A tryptophan sits on a helical face of the target, a four helix bundle protein from Bacteroidota. With a nearby valine and phenylalanine it forms a hydrophobic patch edged by charged residues, and here the binder, a nanobody, is modelled.

Target: MAFSNFKKWAAYAKSFKLATDIFRLSISFPKEEKYSLTDQVRRSSRSVCANLAEAFWKRRYPKHFVSKLTDCAGENAETQVWLDFALQSGYITEESHNALTRQAEEVGRLLTWMMNNPQQFELRK

Starting nanobody: EVQLVESGGGLVQPGGSLTLSCAASGSIFIINFMAWYRQAPGKKRELVAGIFISGRTHYMDSVKGRFTISRDNAKNSVYLQMNSLRAEDTAVYYCTAYEYNFETGTLSNYWGQGTLVTVSS

Predicted complex (target, then binder):
């Protein structure tokens, strides 16, 4: 298998789609949020993807792999908090909020499965 | 189920200081985010300050430089140091917390009962 296979991970594919959907939706957010809510939700959702790529290279040590996945879970949770604020502020509809939250929850379940099954990702000798 | 208990509210003169405290109990997962909201009579509830487990903070513009949020992850407690208090800071302050269930990937939001801060001469 190729070492660059993290892009085929379900967690990576789903988190990438979530980050992309958030970017597109956030284009319409008020300019006042450019360096606050908009910046933060874009950063946190993209960080899930970046941390998954980093976790790929930590597979040699299961504890380090799981630790980096915990960072992914933290950024994914932060993304959901910012989505709640976007809803509260009226920047997104309830329908959009529900759809994005369900995507984030799916990402969270995938991350949890990976953290509970690190042996499936170990490098072979 | 997470329970939030606020303390530290009271009456203070303009220019004075108060520290609000909130402790989360009953959590079996991770409290990812803790924050303070406030609501003055006739006003919408507004986010004052928040802090993630990572230490990343967020403040509303009108309190930047005057208020400092911090948390003690071991105690699941959040603190709001309020300095240079003004009459417009008078409100009921509510603690809120988000618990992340790493087994299901869901985030649950909890609220305290509120503590009154009155800034008056």
């Amino acid at each position: 298998m190729a070492f660059s296979n993290f892009k085929k991970w379900a967690a990576y594919a789903k988190s990438f789609k979530l980050a992309t959907d958030i970017f597109r939706l956030s284009i319409s957010f008020p300019k006042e949020e450019k360096y606050s809510l908009t910046d933060q939700v874009r950063r946190s959702s993209r960080s899930v993807c970046a941390n998954l790529a980093e976790a790929f290279w930590k597979r040699r040590y299961p504890k380090h792999f799981v630790s980096k996945l915990t960072d992914c879970a933290g950024e994914n949770a932060e993304t959901q908090v910012w989505l709640d604020f976007a809803l509260q502020s009226g920047y997104i509809t309830e329908e959009s909020h529900n759809a994005l939250t369900r995507q984030a929850e799916e990402v969270g379940r995938l991350l949890t499965w990976m953290m509970n099954n690190p042996q499936q990702f170990e490098l072979r000798k | 189920e997470v329970q939030l208990v606020e303390s530290g509210g009271g009456l203070v003169q303009p220019g004075g200081s108060l520290t609000l405290s909130c402790a989360a109990s009953g959590s079996i997962f991770i409290i990812n985010f803790m924050a303070w909201y406030r609501q003055a009579p006739g006003k919408k509830r507004e986010l004052v300050a928040g802090i993630f487990i990572s230490g990343r903070t967020h403040y509303m513009d009108s309190v930047k430089g005057r208020f400092t949020i911090s948390r003690d992850n071991a105690k699941n407690s959040v603190y709001l140091q309020m300095n240079s208090l003004r009459a417009e800071d008078t409100a009921v302050y509510y603690c809120t917390a988000y618990e992340y269930n790493f087994e299901t990937g869901t985030l649950s939001n909890y609220w305290g009962q509120g503590t009154l801060v009155t800034v008056s001469s």

All structures and outcomes here are computed predictions, with nothing measured at the bench. Numbering runs sequentially along each chain, without an antibody scheme.

## Design 1: positions 52 and 103

The swaps are tyrosine in place of Phe52 and aspartate in place of Glu103. Predicted outcome: a large loss of affinity. Phe52 lies against target Glu78, Val81 and Trp82, while Glu103 only grazes target Thr112. The variant cannot be placed reliably, so contacts offer no explanation. The starting nanobody remains the working design.

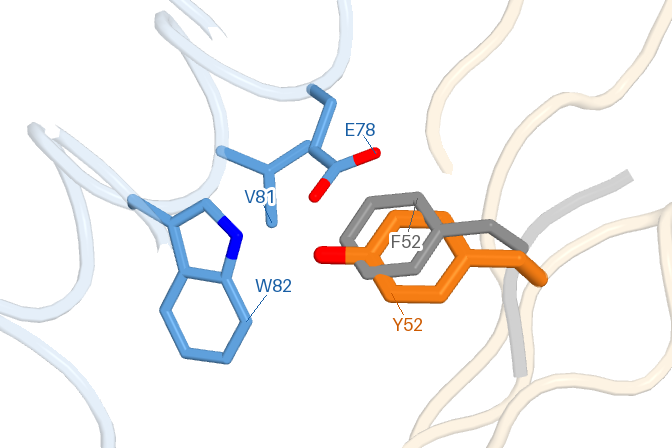
Tyrosine (orange) in place of Phe52 (gray), with target Glu78, Val81 and Trp82 (blue). Only one of the repeated predictions is pictured each time, with dashes for its possible hydrogen bonds; the text counts only contacts that most of the models share.

## Design 2: positions 32 and 52

With serine in place of Asn32 and asparagine in place of Phe52, predicted affinity stays about where it was. Ser32 loosens the contact with target Ala77, and Asn52 trades the ring's packing for a hydrogen bond to target Glu78, which may compensate. Neither swap is kept.

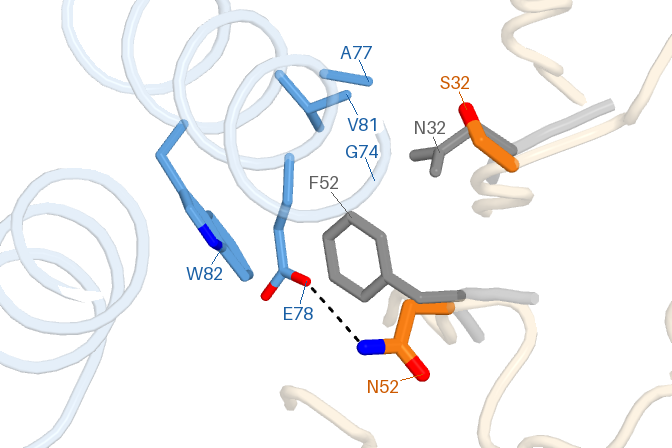
Serine in place of Asn32 and asparagine in place of Phe52, with target Ala77, Glu78 and Trp82.

## Design 3: position 100

Leucine in place of Tyr100 pushes modelled binding upward. Tyrosine rests on target Ala77, whereas leucine covers Ala73 too. Alanines leave a shallow surface, which a smaller side chain may fit more closely. Nearby, the backbone hydrogen bond to target Thr112 passes from binder Phe102 to Gly105. Leu100 joins the working design.

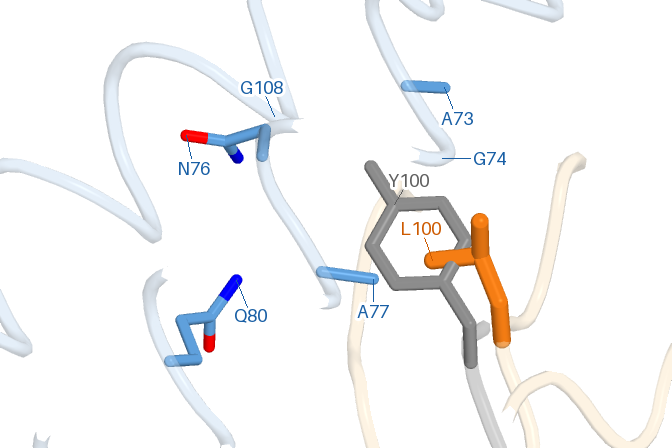
Leucine in place of Tyr100, with target Ala73 and Ala77.

## Design 4: position 58

The swap is tyrosine in place of His58. Predicted outcome: essentially unchanged affinity. Either ring leans on target Trp82, and the larger one finds no new partner. The working design keeps histidine.

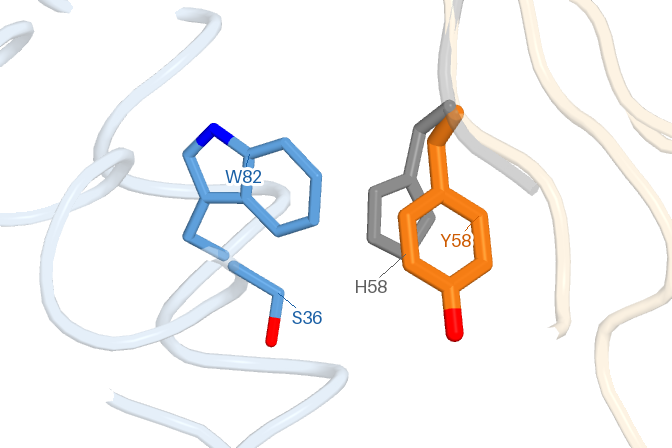
Tyrosine in place of His58, with target Ser36 and Trp82.

## Design 5: positions 58 and 109

With tyrosine in place of His58 and lysine in place of Asn109, computed affinity rises. Tyr58 now reaches target Phe85 as well as Trp82. Asn109 has no lasting target contact, while Lys109 brushes target Asp84. Since tyrosine alone changes little, the lysine appears to matter, by itself or in combination, perhaps through charge attraction. Both swaps carry forward.

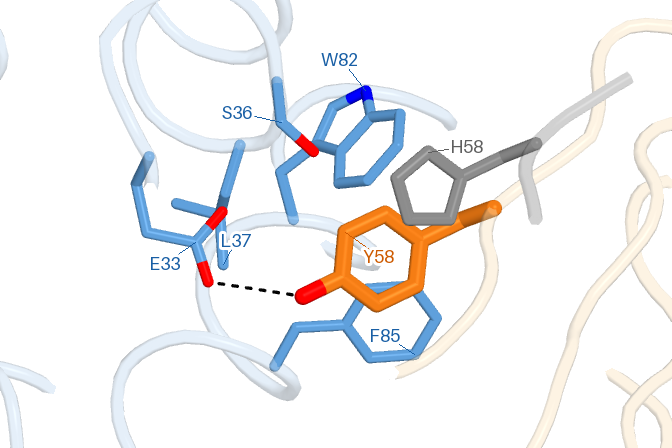
Tyrosine in place of His58, with target Glu33, Trp82 and Phe85.

## Design 6: position 98

Isoleucine in place of Tyr98 pushes predicted binding downward. Tyrosine lies across target Val81 and Asp84 and hydrogen bonds to the aspartate. Isoleucine only skims Val81, so its shorter reach and missing hydroxyl probably explain the loss. Tyr98 stays.

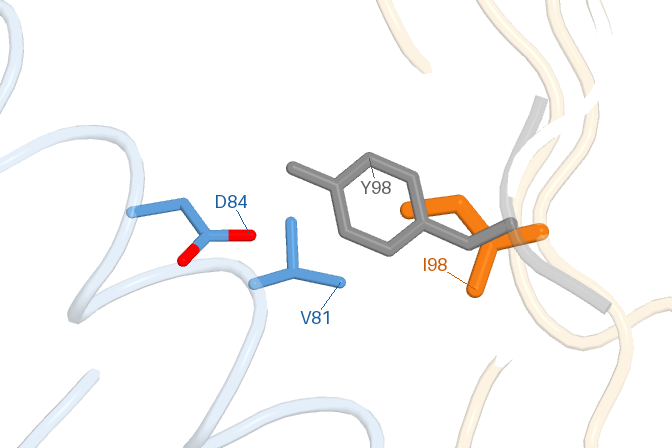
Isoleucine in place of Tyr98, with target Val81 and Asp84.

## Design 7: position 33

The swap is valine in place of Phe33. Predicted outcome: a large gain of affinity. Valine keeps the contact with target Val81 but gives up Phe85, which binder Phe52 takes over. Binder Arg56 loses its salt bridge to target Glu78 and settles against Gln40, while binder Tyr58 meets target Glu33. Removing bulk seems to let these neighbours seat better. Val33 enters the working design.

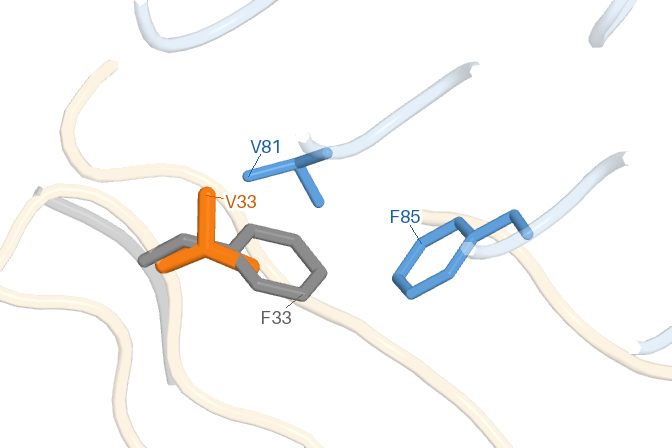
Valine in place of Phe33, with target Val81 and Phe85.

## Design 8: positions 52 and 102

With arginine in place of Phe52 and asparagine in place of Phe102, expected affinity falls sharply. Phe52 covers the hydrophobic patch, and Phe102 sits on target Thr70 and Ala73. Polar replacements plausibly disrupt both areas, but no dependable binding geometry emerges, and the two effects cannot be separated. Both swaps are dropped.

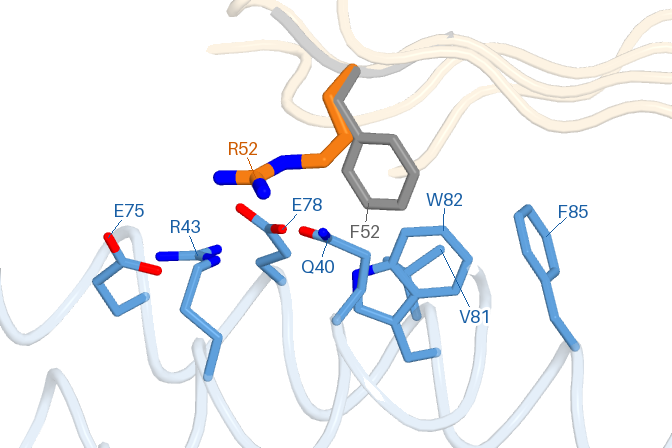
Arginine in place of Phe52, overlaid on the working design's pose, with target Arg43, Glu78 and Trp82.

## Design 9: position 33

Leucine in place of Val33 lowers modelled binding. It reaches beyond target Val81 to Phe85, as the original phenylalanine does. Binder Arg56 regains its salt bridge, but Phe52 loses touch with target Phe85. This supports the idea that larger residues here crowd out Phe52. Val33 stays.

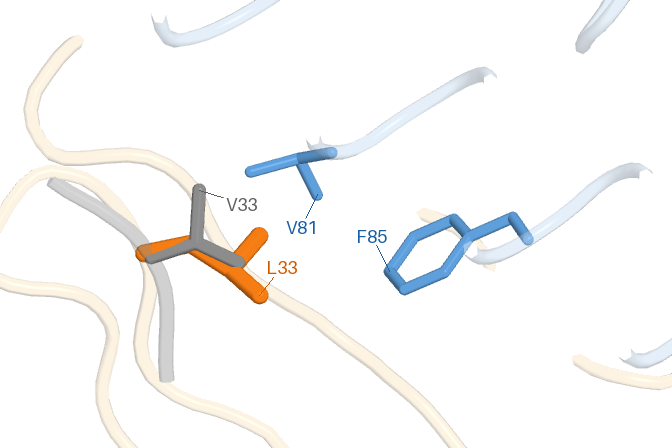
Leucine in place of Val33, with target Val81 and Phe85.

## Design 10: positions 58 and 105

The swaps are glutamate in place of Tyr58 and leucine in place of Gly105. Predicted outcome: a steep loss of affinity. Tyr58 hydrogen bonds to target Glu33 and touches Leu37, Trp82 and Phe85, while the Gly105 backbone bonds to target Thr112. Glutamate might repel Glu33 and leucine might crowd the loop, but without a trustworthy model of the complex these are guesses. Neither is kept.

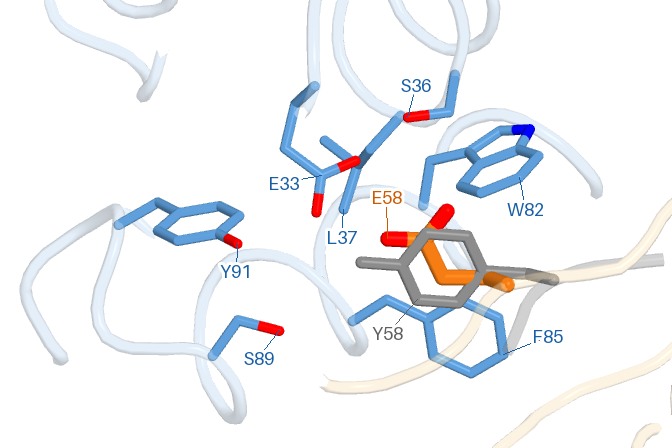
Glutamate in place of Tyr58, with target Glu33, Leu37, Trp82 and Phe85.

## Design 11: position 52

With lysine in place of Phe52, predicted affinity falls a long way. Lysine forms a salt bridge with target Glu78, but abandons Val81, Trp82 and Phe85 and approaches the positive Arg43. Neutral asparagine is tolerated here alongside Ser32, so misplaced charge may matter more than the missing ring. Phe52 stays.

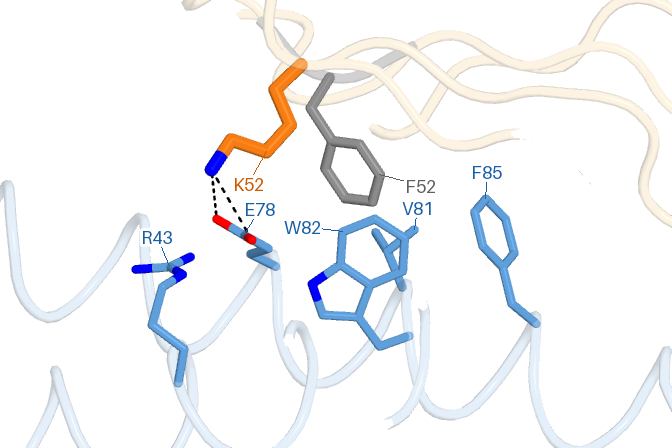
Lysine in place of Phe52, with target Arg43, Glu78 and Trp82.

## Design 12: positions 32 and 56

Together, glutamine in place of Asn32 and tyrosine in place of Arg56 lift computed binding. Asn32 only grazes target Gly74 and Ala77, whereas the longer glutamine rests on Ala77. Tyr56 retains arginine's packing against target Gln40 and Trp82, without the hydrogen bond to Gln40, and binder Tyr58 gains target Ser36. Either swap could be responsible, and both join the working design.

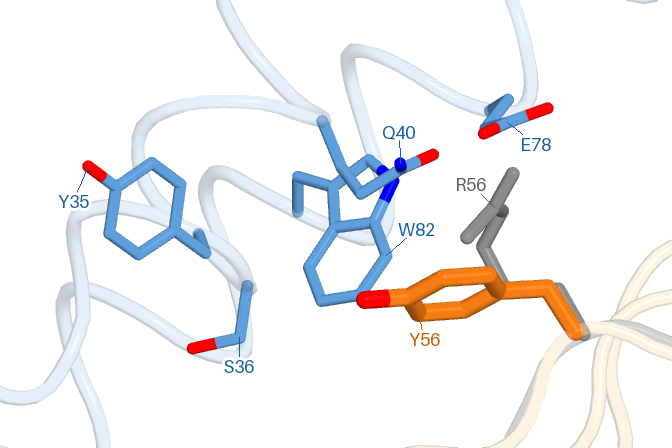
Tyrosine in place of Arg56, with target Ser36, Gln40 and Trp82.

## Design 13: position 100

The swap is asparagine in place of Leu100. Predicted outcome: about the same affinity. Asparagine stays on target Ala77 and exchanges packing against Ala73 for a hydrogen bond to its backbone. Size may count for more than polarity here. The working design keeps leucine.

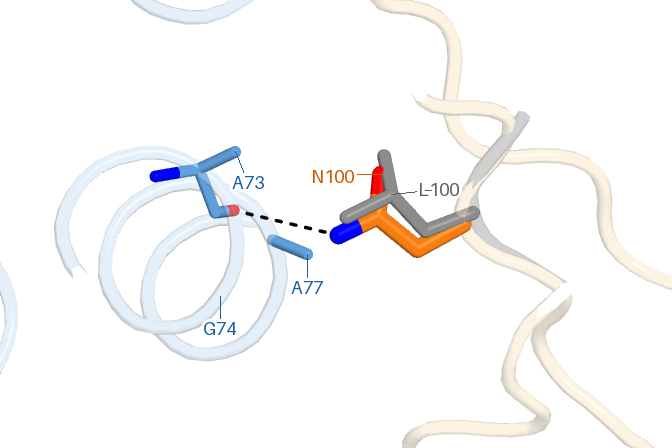
Asparagine in place of Leu100, with target Ala73, Gly74 and Ala77.

## Design 14: positions 105 and 107

With alanine in place of Gly105 and tryptophan in place of Leu107, modelled affinity drops sharply. Ala105 touches target Ala73 and Gly108 but lacks glycine's backbone bond to Thr112. Trp107 keeps leucine's contacts with target Ala77 and Gln80 and adds a hydrogen bond to Gln80. Extra bulk may strain the loop, though the contacts hardly explain so large a loss. Both swaps are dropped.

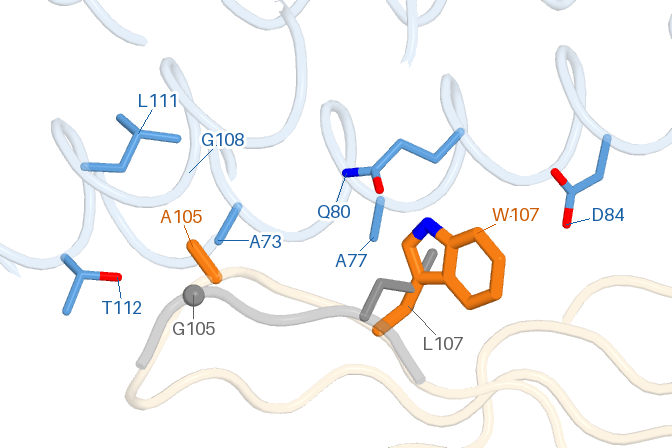
Alanine in place of Gly105 and tryptophan in place of Leu107, with target Ala73, Gln80 and Thr112.

## Design 15: positions 58 and 98

Methionine in place of Tyr58 and valine in place of Tyr98 push predicted binding far downward. Met58 holds target Trp82 and Phe85 but loses Glu33, Ser36 and Leu37. Val98 holds target Val81 but loses Asp84. Each swap removes a hydrogen bond to an acidic residue, a likely cost. Neither is kept.

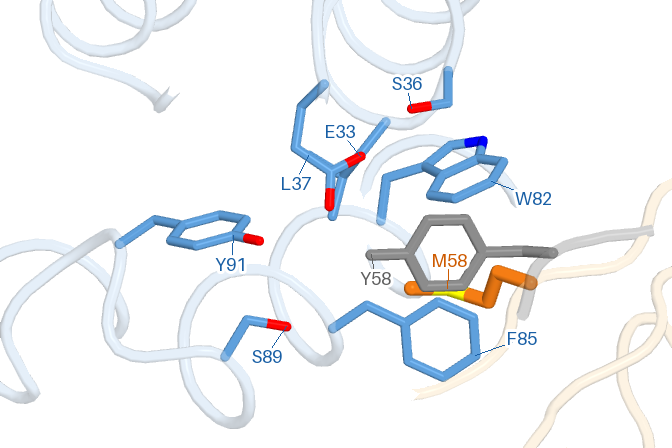
Methionine in place of Tyr58, with target Glu33, Trp82 and Phe85.

## The resulting nanobody

Design 12 is the best overall, with a confidently modelled interface and far stronger predicted binding than the start. It carries Gln32, Val33, Tyr56, Tyr58, Leu100 and Lys109.

Final sequence: EVQLVESGGGLVQPGGSLTLSCAASGSIFIIQVMAWYRQAPGKKRELVAGIFISGYTYYMDSVKGRFTISRDNAKNSVYLQMNSLRAEDTAVYYCTAYELNFETGTLSKYWGQGTLVTVSS

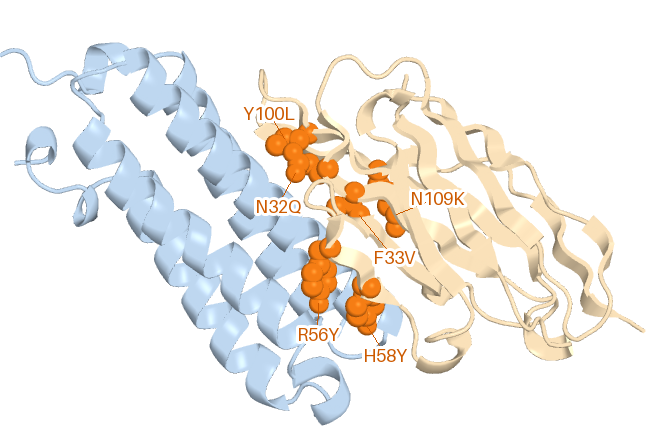
The final complex, with the target pale blue, the binder pale orange and the changed side chains as orange spheres.

## What this target wants

The predictions favor aromatic binder residues at 52, 56 and 58 around target Trp82, with a small valine at 33 on target Val81. At the patch's edges, they favor tyrosines at 58 and 98 that hydrogen bond to target Glu33 and Asp84. Along the target's alanine surface, they prefer leucine or asparagine to tyrosine at binder position 100, with Phe102, Gly105 and Leu107 retained.

They argue against positive charge at binder position 52, more bulk at 33 and shorter aliphatic side chains at 98. Enlarging Gly105 also looks risky, though that evidence comes only from paired swaps.